# Antibody variants against TonB

The target is the energy transducer TonB from Pseudacidovorax.

Target sequence (residues cited without a prefix): MKKLPAFLTLCFIFATGCATQHDTSKPTVIRSTPCPVAYPAEARANRWEGSALVSVLVESDGSVSEALIARSSGYEPLDQEALRLAKCMRYKPASDHGASRAAWMELPFKFLLAR

Starting antibody Fv (heavy chain H:, light chain L:, each numbered sequentially): VH: QVQLQESGAELVRPGASVKLSCKASGYTFTDYEMNWVKQRPGQGLEWIGNIDPYNGETNYNQKFKDKATLTVDKSSNTAYIQLSSPTSEDSAVYYCTRTSHSDSYWGQGTTLTVSA VL: DIQLTQSPALMSASPGEKVTMTCSASSSLDVMYWYQQKPRSSPKPWIYLRNNLYSGVPARFSGSGSGTSYSLTISSMEAEDAATYYCQQTLSYPFTFGGGTKLELK

Folding the sequences together gives this model.
């Protein structure tokens, strides 16, 4: 059974105590990272769209040492752009009891063309 | 902790539609696709399809698109598979599974028997 | 559809033996998943993303491969390792499983 986070405001004020804290976190994307999408020319010309899932290994220093296509968009150019974006983005590493550690993260990328 | 609790064993007559359930707990139900897998006695595993509980979008193995209907009830954190017009070929164990690249959880399986 | 062919379908190994089983894909993949299943039990997640062990999986197990050829290896067979092993791809729909390799204790 997963214990509740320590900061839940819904952790009852009356007689019920809050659950113990969880000292681990998964990697997260640093949202301020400027990684513009370069929609591949072949994909735009053929009007290819799709979604890819990329798995990245985020090291304890936030760098990416591996990036793998976990689910293909159906089109190699879109998959390659997803890999490029995954390596371009910046990450906050996983933490385990206050220490940074390497961990895998799954990233969805959706490729849609304007109508 | 993540838990997938499937409904109990079912015995049905051919043609009598049946609906199997998978109740999820220990995680945010709408954050992960739910997959369904079929295993006939003594046979391997077949992927039936999945459903995104957030928006109800489904992906079906073409083999099962006229047999299986996947739905969810977000209010009860429950996924369903409905089998239309069952035949003896549908007698199997049905698993629900929530699998991501680093986490994988399987229900205990529901045995469906379609009597002659 | 991406077909996965597992080889051999049936094999035996004595305690302490090295065991290697293969999973061949009809199209190139980047990752592979493996499951262990014992009789009357649901499949247990075993290996993810080609070579990563799920929590609780003994260190004697390893995964390897790339492209169309993937392997599961047990460095030293234990009696509890007797089971059926399935590979799975999730690269593209429909997701598919291999036919399984049944590993028996000799």
């Amino acid at each position: 059974m997963k214990k509740l986070p320590a900061f839940l405001t819904l952790c009852f004020i009356f007689a019920t105590g809050c659950a113990t804290q969880h000292d681990t976190s998964k990697p997260t994307v640093i949202r301020s990272t400027p990684c513009p999408v370069a929609y591949p020319a072949e994909a735009r010309a053929n009007r290819w769209e799709g979604s890819a899932l990329v798995s990245v290994l985020v090291e304890s220093d936030g760098s990416v040492s591996e990036a793998l296509i976990a689910r293909s968009s159906g089109y190699e150019p879109l998959d390659q752009e997803a890999l490029r974006l995954a390596k371009c983005m910046r990450y906050k590493p996983a933490s385990d009891h206050g220490a940074s550690r390497a961990a895998w993260m799954e990233l969805p990328f959706k490729f849609l063309l304007a109508r | 902790q993540v838990q997938l609790q499937e409904s109990g064993a079912e015995l049905v007559r051919p043609g009598a539609s049946v609906k199997l359930s998978c109740k999820a707990s220990g995680y945010t139900f709408t954050d992960y696709e739910m997959n369904w897998v079929k295993q006939r006695p003594g046979q391997g595993l077949e992927w039936i399809g999945n459903i995104d509980p957030y928006n109800g979008e489904t992906n079906y193995n073409q083999k099962f698109k006229d047999k299986a209907t996947l739905t969810v009830d977000k209010s009860s954190n429950t996924a369903y598979i409905q089998l239309s017009s069952p035949t003896s070929e549908d007698s199997a164990v049905y698993y629900c599974t929530r699998t991501s690249h680093s986490d994988s959880y399987w229900g205990q399986g529901t045995t469906l028997t379609v009597s002659a | 559809d991406i077909q996965l062919t597992q080889s051999p379908a049936l094999m035996s190994a004595s305690p302490g033996e090295k065991v290697t089983m293969t999973c061949s894909a009809s199209s190139s993949l980047d990752v592979m998943y493996w499951y262990q299943q014992k009789p009357r039990s649901s499949p247990k997640p075993w290996i993810y993303l080609r070579n990563n062990l799920y929590s609780g999986v003994p260190a004697r197990f390893s995964g390897s491969g790339s492209g169309t050829s993937y392997s599961l290896t047990i460095s030293s067979m234990e009696a509890e390792d007797a089971a059926t092993y399935y590979c799975q791809q999730t690269l593209s729909y429909p997701f598919t499983f291999g036919g399984g390799t049944k590993l028996e204790l000799k």

All structures and binding outcomes here are computed predictions, not measurements.

## Variant 1: V to F at position L:31, L to D at L:49, F to L at L:95

What follows from replacing these hydrophobic light-chain residues?

Result: A large predicted loss. In the starting design, L:V31 rests against L68, L:L49 against S55 and W104, and L:F95 against R71. The variant cannot be placed reliably, so crowding near L68 and an unfavorable charge beside W104 are only possible explanations.

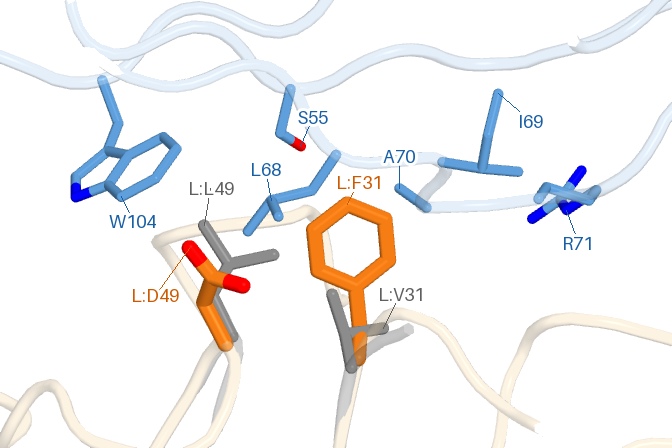
V to F at L:31 and L to D at L:49 are overlaid on the earlier pose, with old side chains gray, new ones orange, and target residues including S55, L68 and W104 blue. Only one of the repeated predictions is pictured each time, with dashes for its possible hydrogen bonds; a bond that most other predictions lack is treated as absent in the text.

## Variant 2: G to D at position H:26, E to K at H:33, Y to F at L:93

How does the complex respond to altered CDR-H1 charges and one less hydroxyl?

Result: It is predicted to be strongly destabilized. H:E33 originally forms a salt bridge with R71, and L:Y93 hydrogen-bonds to it; H:G26 has no regular partner. No dependable pose emerges, but lysine could repel R71, and phenylalanine lacks tyrosine's bonding hydroxyl.

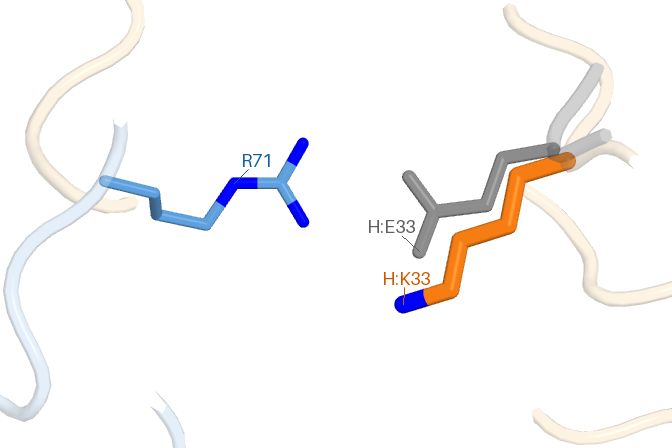
E to K at H:33 is overlaid on the earlier pose beside target R71.

## Variant 3: H to Y at position H:101, S to N at H:102, N to D at L:52

What do larger CDR-H3 residues and an acidic CDR-L2 residue do?

Result: The variant is far inferior by the score, and its placement is uncertain. Beforehand, H:H101 lies against strand residues W104, M105 and E106, L:N52 touches and hydrogen-bonds to W104, and H:S102 makes no lasting contact. Extra bulk or charge may disturb this patch.

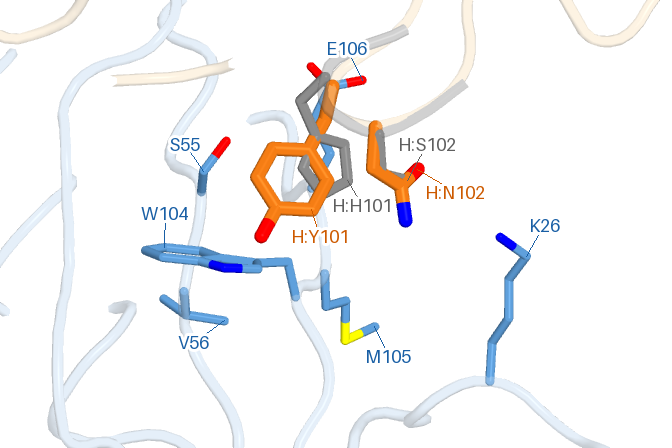
H to Y at H:101 and S to N at H:102 are overlaid on the earlier pose near target W104, M105 and E106.

## Variant 4: S to T at position H:100, V to T at L:31, R to S at L:50

How do small hydroxyl side chains fare here?

Result: Binding is predicted to be much worse, with no trustworthy pose. Serine cannot reproduce the salt bridge from L:R50 to E66, a plausible cause. Threonine also brings polarity where L:V31 meets L68, and bulk where H:S100 grazes E106.

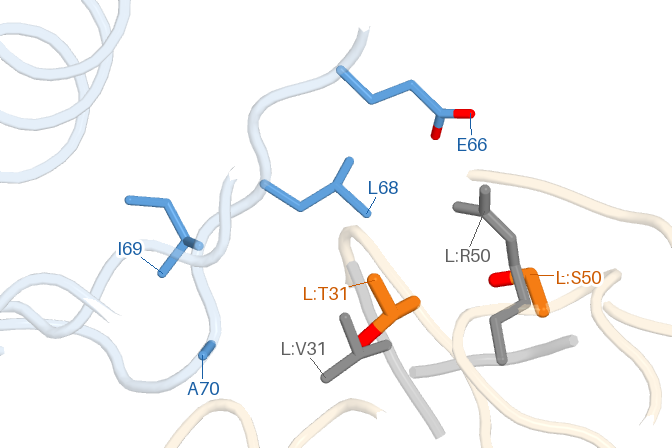
V to T at L:31 and R to S at L:50 appear with target E66 and L68.

## Variant 5: D to I at position L:30, T to A at L:90, L to N at L:91

What comes of redistributing polarity across CDR-L1 and CDR-L3?

Result: A large predicted loss leaves the starting design as the current lead. There, L:D30 contacts L68 and hydrogen-bonds to the I69 backbone, L:T90 brushes A70 and R71, and L:L91 sits against I69 and S72. The new contacts are uncertain, but isoleucine's side chain cannot hydrogen-bond, and asparagine may suit nonpolar I69 poorly.

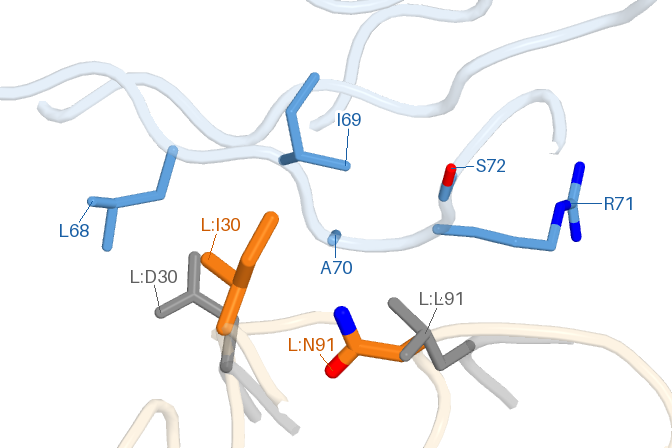
L to N at L:91 and D to I at L:30 appear with target L68, I69 and S72.

## Variant 6: S to T at position H:102, D to Q at L:30, L to Y at L:91

How does enlarging each of these loop residues affect the complex?

Result: The changes are predicted to stabilize it, and all carry forward into the current lead. H:T102 gains contact with W104. L:Q30 keeps the bond to the I69 backbone while its packing moves from L68 to I69. L:Y91 preserves contact with I69 and S72, including a backbone-to-backbone hydrogen bond with S72. Threonine's added methyl may help, though no change is tested alone.

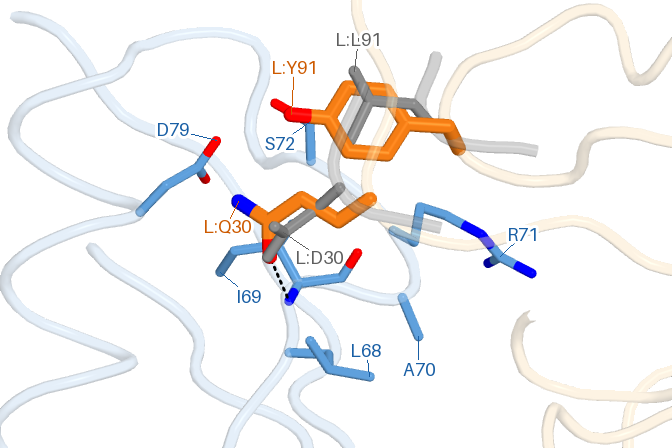
L to Y at L:91 and D to Q at L:30 appear with target L68, I69 and S72.

## Variant 7: G to Y at position H:26, Y to I at H:32, Y to H at L:91

Does rearranging aromatic residues matter?

Result: Predicted binding is essentially unchanged, and the current lead stays. Neither heavy-chain position engages the target steadily, before or after. L:H91 gives up I69 but retains the packing and backbone bond with S72, suggesting some latitude in ring type.

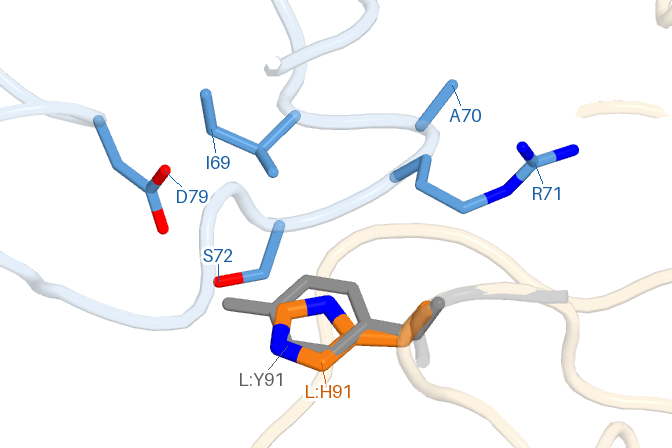
Y to H at L:91 is shown with target I69 and S72.

## Variant 8: T to I at position H:102, R to L at L:50, T to A at L:90

What happens when these polar residues become nonpolar?

Result: The variant is predicted to bind much worse. The pose shifts, and L:L50 loses the E66 salt bridge. H:I102 reaches M105 and E106 as well as W104, while L:A90 still skims A70 and R71. The lost charge pair may outweigh any added packing.

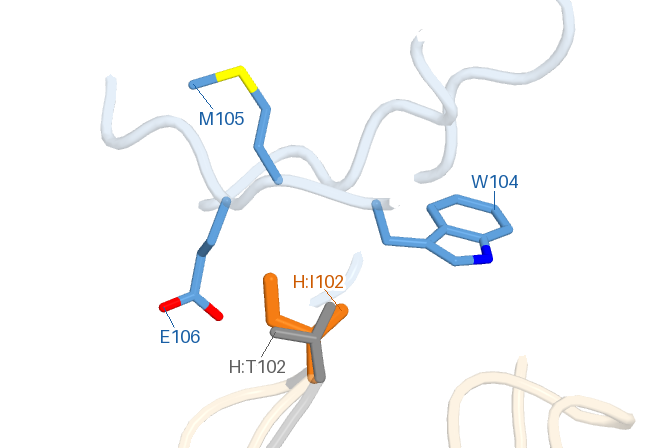
T to I at H:102 is shown with target W104, M105 and E106.

## Variant 9: Q to P at position L:30, V to A at L:31, R to M at L:50

How does the light chain fare with proline, alanine and methionine?

Result: The predicted loss is large. L:P30 loses the I69 hydrogen bond and only grazes L68 and I69, L:A31 no longer reaches L68, and uncharged L:M50 leaves E66. L:N52 also stops packing against W104. The hold on the strand around L68 appears to weaken at several points.

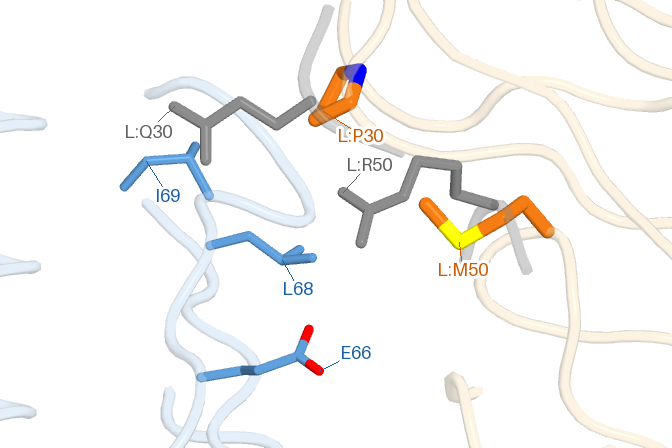
Q to P at L:30 and R to M at L:50 appear with target E66, L68 and I69.

## Variant 10: S to Y at position H:100, Q to K at L:30, Y to F at L:33

What does a lysine do alongside these aromatic changes?

Result: The combination is inferior by the score. L:K30 keeps only a faint contact with I69, without the hydrogen bond, which is the likeliest cause. H:Y100 brushes E106 just as serine does, and L:33 remains without a steady partner.

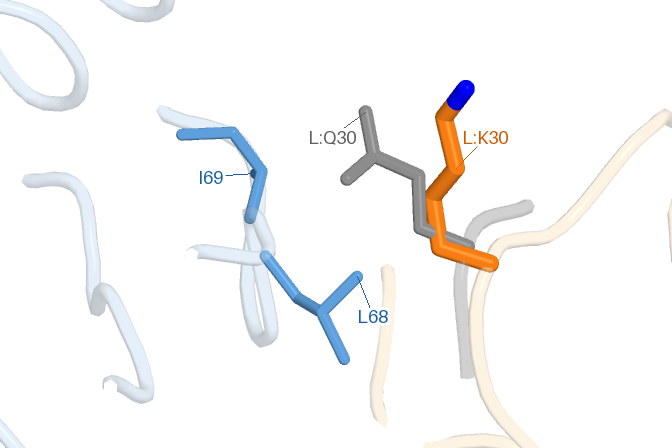
Q to K at L:30 is shown with target L68 and I69.

## Variant 11: N to D at position H:55, T to H at H:99, T to S at L:90

What is the effect of exchanging these polar residues for others?

Result: A predicted gain makes this the current lead, with all three changes kept. Neither heavy-chain position has a stable target contact before or after, and L:S90 still grazes A70 and R71. Elsewhere, H:H101 gains packing and a hydrogen bond with S55, while L:N52 loses its bond to W104. An indirect adjustment of CDR-H3 is plausible, but the changed residues' own contacts do not explain the gain.

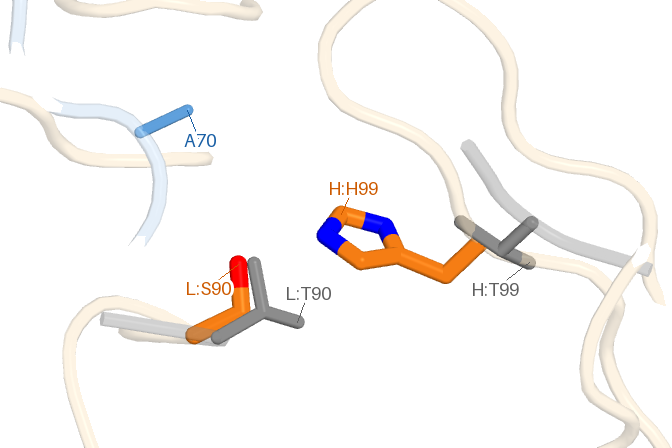
T to S at L:90 and T to H at H:99 appear with target A70.

## Variant 12: Y to F at position H:32, T to S at H:102, N to I at L:52

How does restoring serine combine with more hydrophobic residues elsewhere?

Result: The changes are predicted to destabilize the complex. L:I52 meets W104 more fully than asparagine does, but H:S102 loses W104 and H:H101 stops packing against S55. H:32 stays uninvolved. Covering the tryptophan from CDR-L2 may not compensate for a looser CDR-H3.

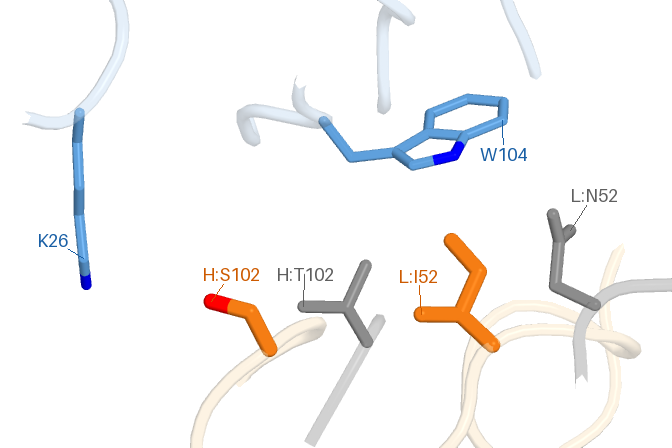
N to I at L:52 and T to S at H:102 appear with target K26 and W104.

## Variant 13: Y to D at position H:54, Q to S at L:30, S to T at L:90

What follows from shortening two side chains and restoring threonine?

Result: The variant is about level by the score and is not kept. L:S30 loses packing against I69 but retains the hydrogen bond to its backbone. L:T90 gains a backbone hydrogen bond with R71, and H:54 still has no consistent partner. A short polar residue may suffice at L:30, unless the new bond masks a cost.

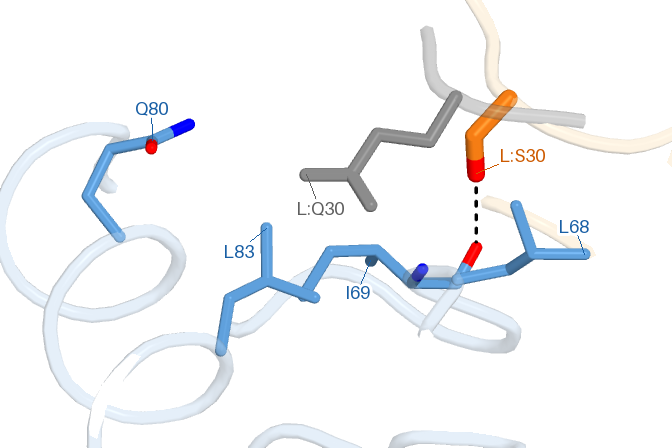
Q to S at L:30 is shown with target L68, I69, Q80 and L83.

## Variant 14: Q to E at position L:30, Y to L at L:48, R to I at L:50

How does a more negative light chain compare with the current lead?

Result: It is predicted to bind far worse. L:E30 retains glutamine's contacts with I69, but L:I50 loses E66. Framework position L:48 gives up its slight touch on W104, and L:L49 leaves S55. Every replacement of L:R50 so far accompanies a large predicted loss, implicating the salt bridge without isolating it.

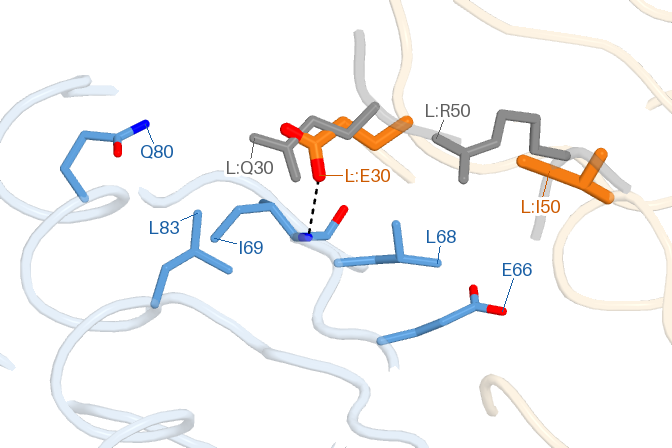
Q to E at L:30 and R to I at L:50 appear with target E66, L68 and I69.

## Variant 15: Y to T at position H:32, N to I at L:52, Y to P at L:93

What comes of removing two tyrosines and adding isoleucine?

Result: A predicted loss, so the current lead stays. L:P93 loses the R71 hydrogen bond, and the pose moves. L:I52 settles against W104, but H:T102 loses its packing there, as does H:H101 at S55; H:32 remains uninvolved. Both variants carrying L:I52 lose these CDR-H3 contacts, so isoleucine may share responsibility with proline.

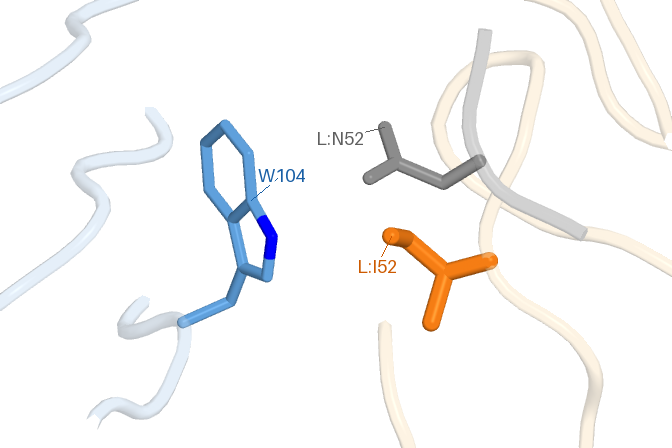
N to I at L:52 is shown with target W104.

## What the predictions favor

Variant 11, which includes the changes from variant 6, is the best design overall. It is predicted to bind far better than the start, with moderate confidence in the modelled interface.

Its sequence: VH: QVQLQESGAELVRPGASVKLSCKASGYTFTDYEMNWVKQRPGQGLEWIGNIDPYDGETNYNQKFKDKATLTVDKSSNTAYIQLSSPTSEDSAVYYCTRHSHTDSYWGQGTTLTVSA VL: DIQLTQSPALMSASPGEKVTMTCSASSSLQVMYWYQQKPRSSPKPWIYLRNNLYSGVPARFSGSGSGTSYSLTISSMEAEDAATYYCQQSYSYPFTFGGGTKLELK

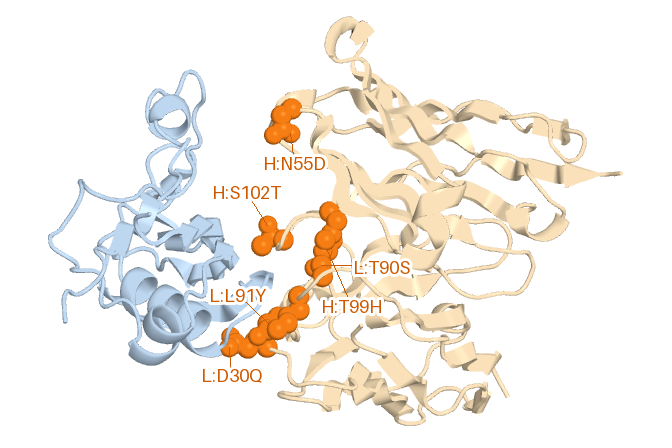
The final complex shows the target in pale blue and the binder in pale orange, with side chains that differ from the start as orange spheres.

Along the target's E66 to S72 stretch, the predictions favor arginine at L:50 opposite E66, valine at L:31 against L68, and a residue at L:30, such as glutamine or serine, that hydrogen-bonds to the I69 backbone. Tyrosine or histidine at L:91 preserves the backbone bond with S72, while L:Y93 and L:F95 give R71 a hydrogen bond and an aromatic surface. Around S55 and W104, they favor histidine at H:101, threonine at H:102 and hydrophobic leucine at L:49.

They disfavor removing the positive charge at L:50, losing the hydrogen bond at L:30 or L:93, and placing aspartate at L:49 or L:52. Isoleucine at L:52 also looks risky, as does lysine at H:33, although the starting salt bridge from H:E33 is not among the final contacts. Because the changes come in groups, each preference remains an inference.